Side-chain swaps in a nanobody against a bacterial stress-response A/B barrel protein

The target, a bacterial stress-response A/B barrel domain-containing protein: MIHHLKLIHLKPGLPAQTVEEVMVESRIRILKIQDVLSLACGKKIPGKEETPHDLFLALEFENSLKRTAAFDHPLYQQFEAQVLKPNAQKIEVLEFEMDPGKDVRFS

The starting nanobody (VHH): EVQLVESGGGLVQPGGSLRLSCAASGFLSSRYVSAWFRQAPGKEREGVSGISSTSGSTYYADSVKGRFTISSDNAKNTVYLQMNSLRPEDTAVYYCARVVFPPIVSLRPGEYFYWGKGTLVTVSS

Structure prediction before any mutation:
């Protein structure tokens, strides 16, 4: 399983609600892409001014083939051009391989 | 739920006028571009007009310039297309479309993510 993490620093001067607007639009658009197993979004904790990132997007894929297919999908390319490009100053990408079934989940 | 609903279509004689409305609901962002597209039977969907919510800038296809006017009423969350001097070649299903964030008006349908179901306009003697 592949975890793909986008750490996003928004452009200066955007409206205060931009973080929430980007998170909402990301959920709507990415859920339409079949090869994406899951999406999680989160925003910077208030008072953590030393971190440069305002929000993150975390996408899960079954394998590298599914991840590549998802990023080649026209809906993903449209998402990147219309949602990320107008709002993001910088995006740092980190990818990790996971071993599902060996991790613990608390309820 | 995000929704675009067109209204105001109908039958009109050549040289007549119609006003189309697009009611938007469930949109969070105040930064968007709205546009009208149309599709005649057997033809590809084509851009008609667009308007930016941030700049108020408008754009028109050459075939409708001077006859059609796009406008918006932000208080009613509604976009309008005033169609004057209608011709038989204006007969089509008219669609409202929207994209959140991009500030530049485009008449390419691939630039729009949200779509209404359309309203039929027939211009006939």

Residues are numbered sequentially along each chain, without an antibody numbering scheme. Nothing was measured at the bench; every structure and outcome here is a computed prediction.

The site was largely helical. One stretch of the target presented T18, E21, V22, V24, E25, I28, R29 and K32, another presented L75, Q78, Q82 and V83, and loop residues L14, P15, P86 and N87 completed the surface.

In the starting model, the nanobody's CDR1 rested L28 on target V24 and S29 on target E21, while its R31 hydrogen-bonded to target N87. CDR3 supplied the other contacts, using V99, V100, F101, P102, F113 and Y114 along with the backbone of G110 and E111. All swaps were made in the nanobody, each on the working design, meaning the best one up to that point.

Trial 1. Y112T, in CDR3, was predicted to weaken binding sharply. The tyrosine had only grazed target Q78 and Q82, yet with threonine the model could not place the nanobody confidently. Such light contacts do not explain the loss. One possibility is that the ring supported the shape of CDR3, which a small, branched side chain could not do. The working design stayed as it was.

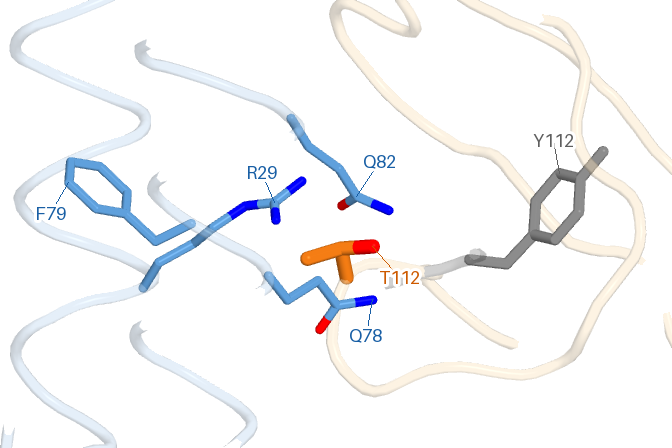
Y112T laid onto the earlier design's pose, with the old side chain gray, the new one orange and target residues R29, Q78, F79 and Q82 blue. Throughout, dashed lines are the polar contacts of just the one model drawn; a bond that most other predictions lack is treated as absent in the text.

Trial 2. With Y112H, computed binding fell steeply. Histidine retained an aromatic ring where tyrosine had brushed target Q78 and Q82, but a smaller, more polar one, and no reliable pose emerged. Aromatic character alone was apparently not enough, and the tyrosine stayed.

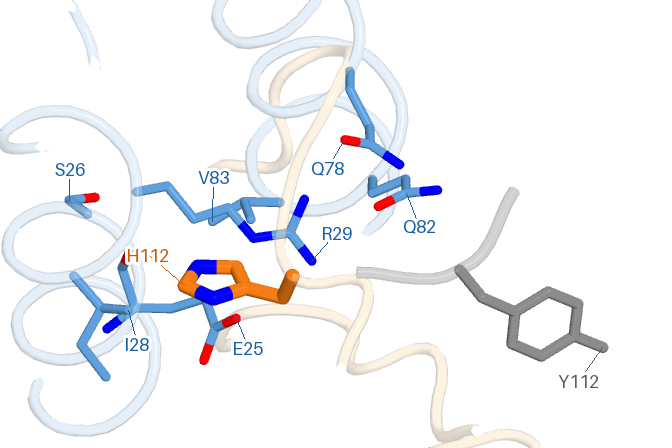
Y112H laid onto the earlier design's pose, with target residues including E25, R29, Q78 and Q82.

Trial 3. Y112F made the modelled interaction weaker, though less drastically than threonine or histidine had. Phenylalanine lacks only the tyrosine's hydroxyl, but the pose again became uncertain. The series suggested that both the six-membered ring and its hydroxyl mattered, for reasons the faint contacts with target Q78 and Q82 did not reveal. The swap was dropped.

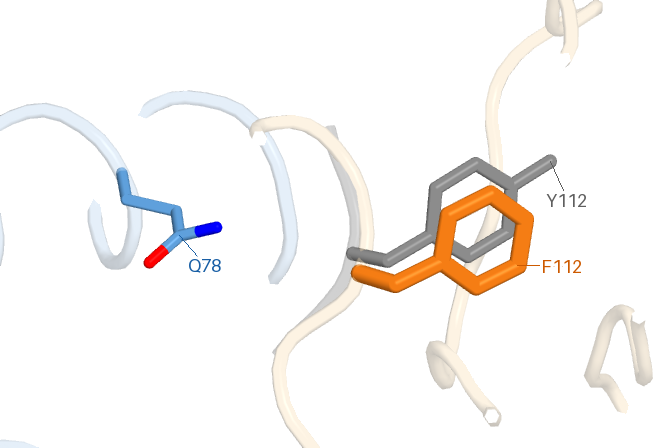
Y112F with target Q78.

Trial 4. For Y114F, further along CDR3, computed binding went down. The tyrosine had both packed against target E25 and hydrogen-bonded to it. Phenylalanine has no hydroxyl to offer a carboxylate, and losing that bond probably explains why the variant found no convincing placement. Y114 was retained.

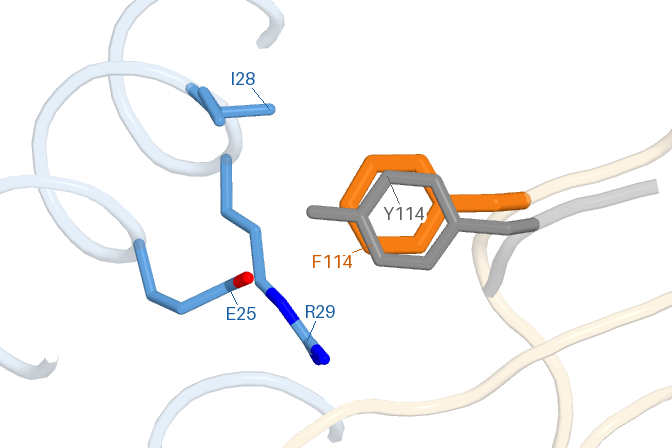
Y114F with target E25, I28 and R29.

Trial 5. F27Y, in CDR1, was predicted to strengthen binding. The phenylalanine had made no consistent contact, whereas tyrosine packed against target E21 and V24. Its neighbors adjusted too: nanobody L28 left target V24, and nanobody S29 exchanged packing on target E21 for a hydrogen bond to it. At the nanobody's N terminus, E1 gained packing on target I28 and a salt bridge to target K32. A ring with a polar tip may suit this partly charged, partly greasy patch, although the gain could also have come from the wider rearrangement. This variant became the working design.

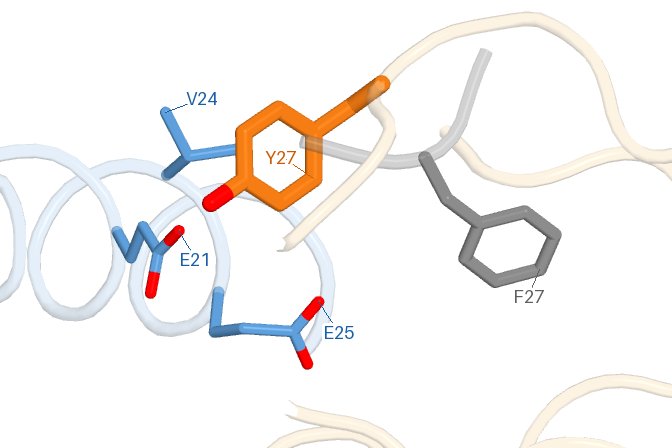
F27Y with target E21, V24 and E25.

Trial 6. The modelled interaction became much weaker with F101Y, in CDR3. The phenylalanine had the broadest reach of any nanobody residue, lying against target E21, V22, E25, V83, P86 and N87. With tyrosine there was no trustworthy pose. The ring probably sat in a snug recess, partly lined by valines and proline, that could not readily accommodate a hydroxyl. F101 stayed.

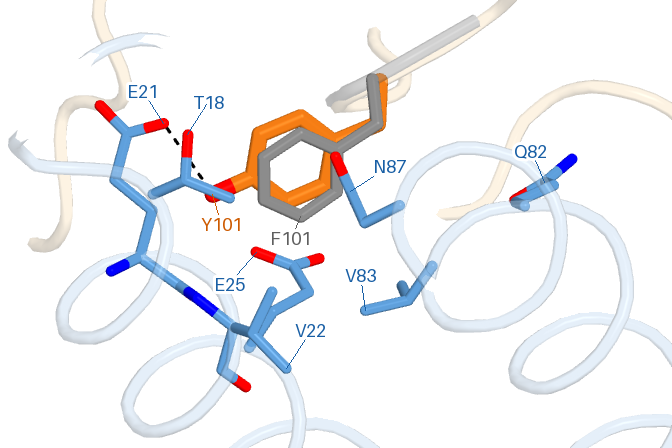
F101Y with target residues including E21, V22, E25, V83 and N87.

Trial 7. Y112H, now on the design carrying Y27, was again predicted to weaken binding greatly. The tyrosine still only skimmed target Q78 and Q82, and histidine still left the docking unresolved. The change in CDR1 had evidently not relieved the need for Y112, so the swap was discarded.

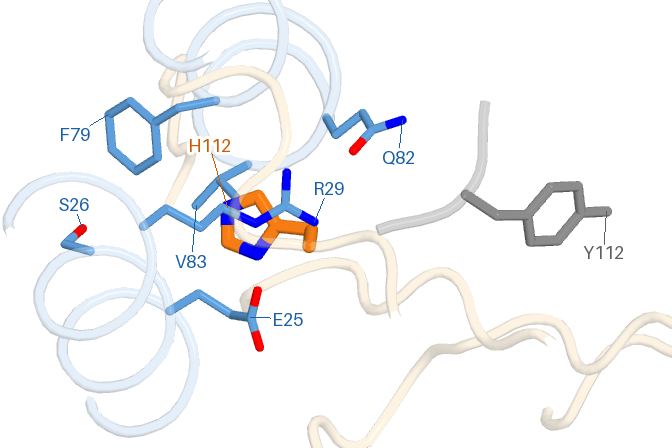
Y112H laid onto the earlier design's pose, with target residues including E25, R29, F79 and Q82.

Trial 8. Y114F, also repeated alongside Y27, sent computed binding far down. As before, it removed the hydroxyl from a residue that packed on and hydrogen-bonded to target E25, and the model settled on no clear arrangement. A loss on both backgrounds supported the inference that this bond helped seat CDR3. The working design was unchanged.

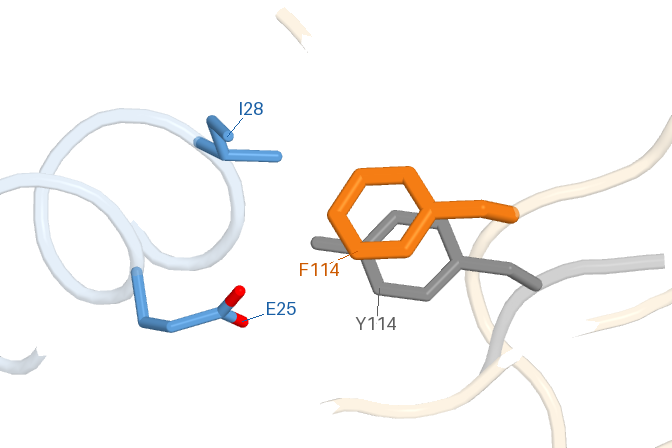
Y114F with target E25 and I28.

Trial 9. F113E, in CDR3, brought a large drop in computed binding. The phenylalanine had lain against target R29 and K32. Glutamate might seem a natural partner for two basic residues, but it gave no dependable pose. Arginine and lysine also have long hydrocarbon stems, and a ring covering them was probably worth more than an exposed charge pair. The acid may also have been unwelcome near target E25. F113 was kept.

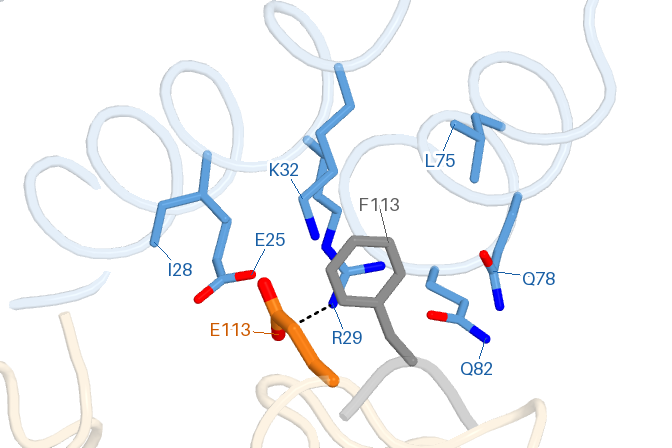
F113E with target residues including E25, I28, R29 and K32.

Trial 10. With G110E, in CDR3, the modelled interaction got stronger. Glycine had hydrogen-bonded to target Q78 through its backbone, and glutamate kept that bond without adding a contact. Elsewhere, nanobody E1 lost its packing on target I28. These contacts did not account for the improvement, though replacing a flexible glycine may have steadied the loop. E110 joined Y27 in the working design.

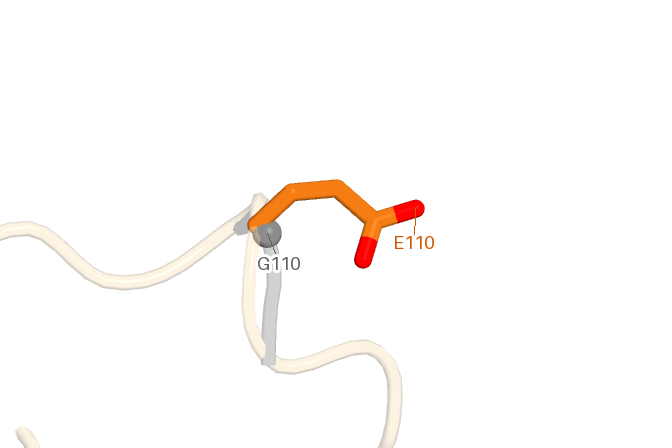
G110E, with no target residue close enough to be drawn.

Trial 11. F101K was predicted to weaken binding severely. It replaced the ring nestled among target E21, V22, E25, V83, P86 and N87 with a flexible, charged chain, and the nanobody could no longer be placed with confidence. The two nearby glutamates were evidently no compensation. Together with F101Y, this suggested that the recess favored a flat, wholly nonpolar group, and the phenylalanine remained.

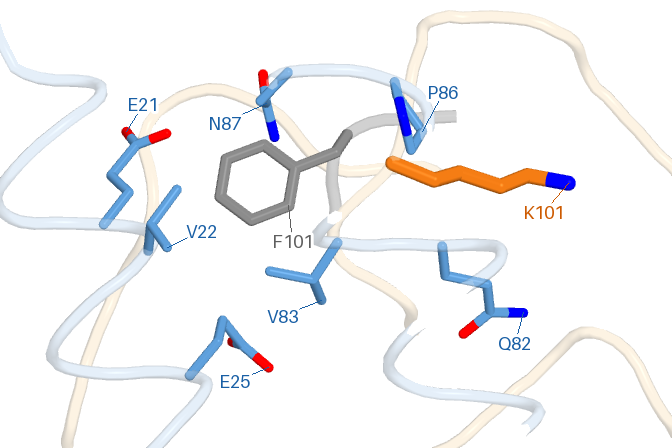
F101K with target residues including E21, V22, E25, V83 and P86.

Trial 12. Computed binding went up with V100H, in CDR3. Valine had simply packed against target E25; histidine preserved the packing and added a hydrogen bond. That bond was the likely source of the gain, giving the carboxylate another partner besides nanobody Y114. Nanobody Y27 lost some packing it had by then been making on the same glutamate. H100 was carried forward with Y27 and E110.

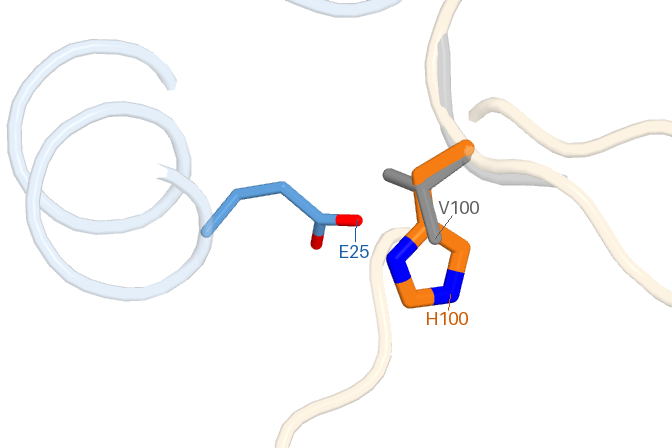
V100H with target E25.

Trial 13. P102I, in CDR3, left computed binding essentially unchanged. Proline had packed against target Q82 and P86, while isoleucine touched only Q82. Neither the proline's rigidity nor its contact with P86 seemed essential, but the swap offered no advantage and was not adopted.

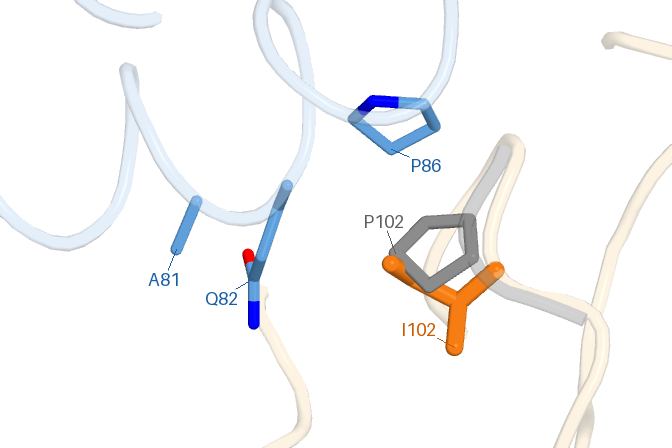
P102I with target A81, Q82 and P86.

Trial 14. R108N, in CDR3, made no appreciable difference to the modelled interaction. Neither arginine nor asparagine held a lasting contact with the target, so the positive charge apparently contributed little. The working design kept R108.

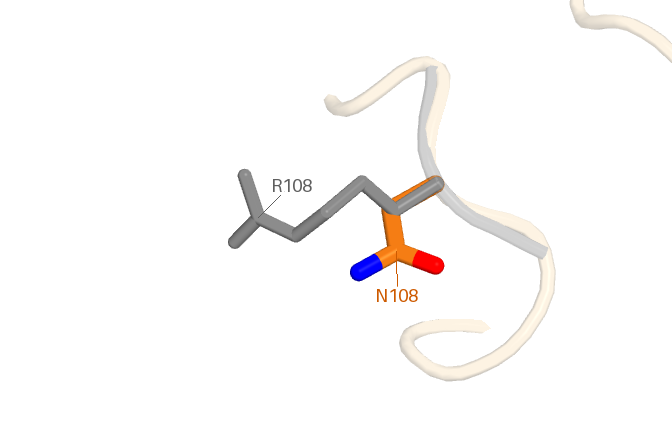
R108N, with no target residue close enough to be drawn.

Trial 15. Y114I made the modelled interaction far weaker. By this stage the tyrosine packed against target I28 as well as E25, and still hydrogen-bonded to E25. Isoleucine offered neither ring nor hydroxyl, and its pose was indeterminate. As with phenylalanine, hydrophobic bulk seemed unable to stand in for the hydrogen bond. Y114 stayed.

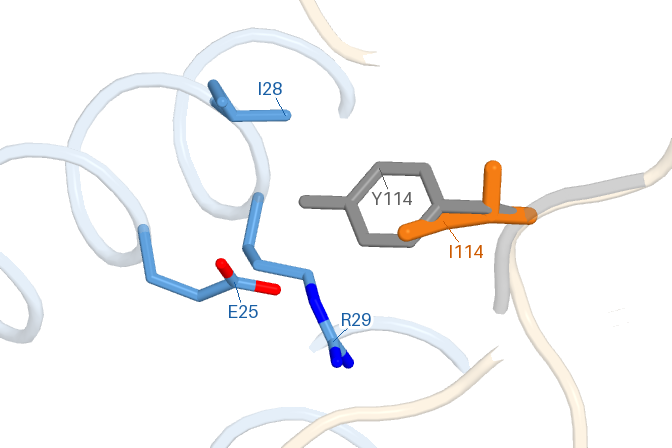
Y114I laid onto the earlier design's pose, with target E25, I28 and R29.

Trial 16. With I104V, in CDR3, computed binding stayed about level. Neither side chain engaged the target consistently, so trimming one carbon presumably cost the interface nothing. The working design retained I104.

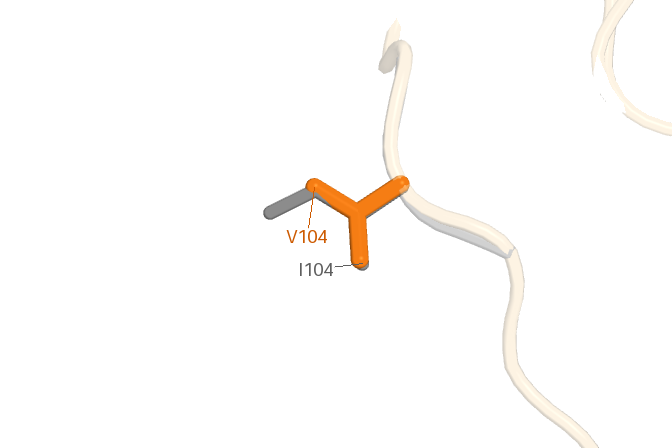
I104V, with no target residue close enough to be drawn.

The best design overall came from trial 12 and carried F27Y, G110E and V100H. Its interface was modelled with confidence, and it was predicted to bind far more strongly than the starting nanobody.

Its sequence: EVQLVESGGGLVQPGGSLRLSCAASGYLSSRYVSAWFRQAPGKEREGVSGISSTSGSTYYADSVKGRFTISSDNAKNTVYLQMNSLRPEDTAVYYCARVHFPPIVSLRPEEYFYWGKGTLVTVSS

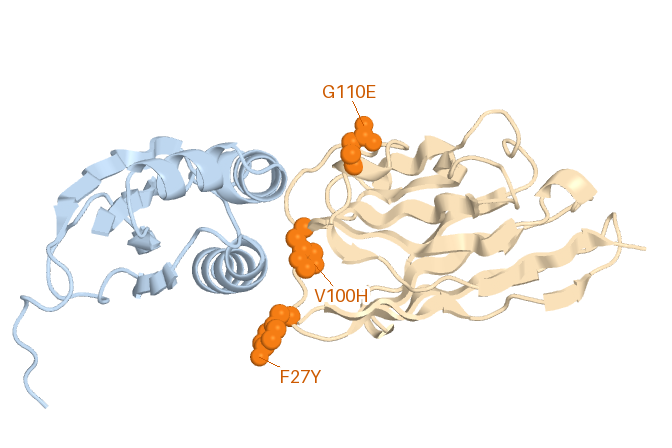
The whole final complex, with the target pale blue, the nanobody pale orange and the side chains that differ from the start as orange spheres.

For this target, the predictions favored a binder built around aromatic side chains in CDR3. Nanobody position 101 needed a nonpolar ring, phenylalanine, against target V22, V83, P86 and their neighbors, and position 113 preferred phenylalanine across target R29 and K32. Target E25 was best served by side chains that could both pack and hydrogen-bond, namely the nanobody's H100 and Y114. Position 112 needed tyrosine despite scarcely meeting the target.

Around that core, the favored design placed Y27 on target V24 and had hydrogen bonds from nanobody S29 to target E21 and from nanobody R31 to target N87. Glutamate was preferred to glycine at 110, with the backbone at 110 and 111 bonding to target Q78 and Q82. Nanobody positions 102, 104 and 108 each tolerated the one swap tried. The predictions argued against a hydroxyl or positive charge at 101, an acid at 113, and removing the tyrosine hydroxyl or ring at 112 or 114.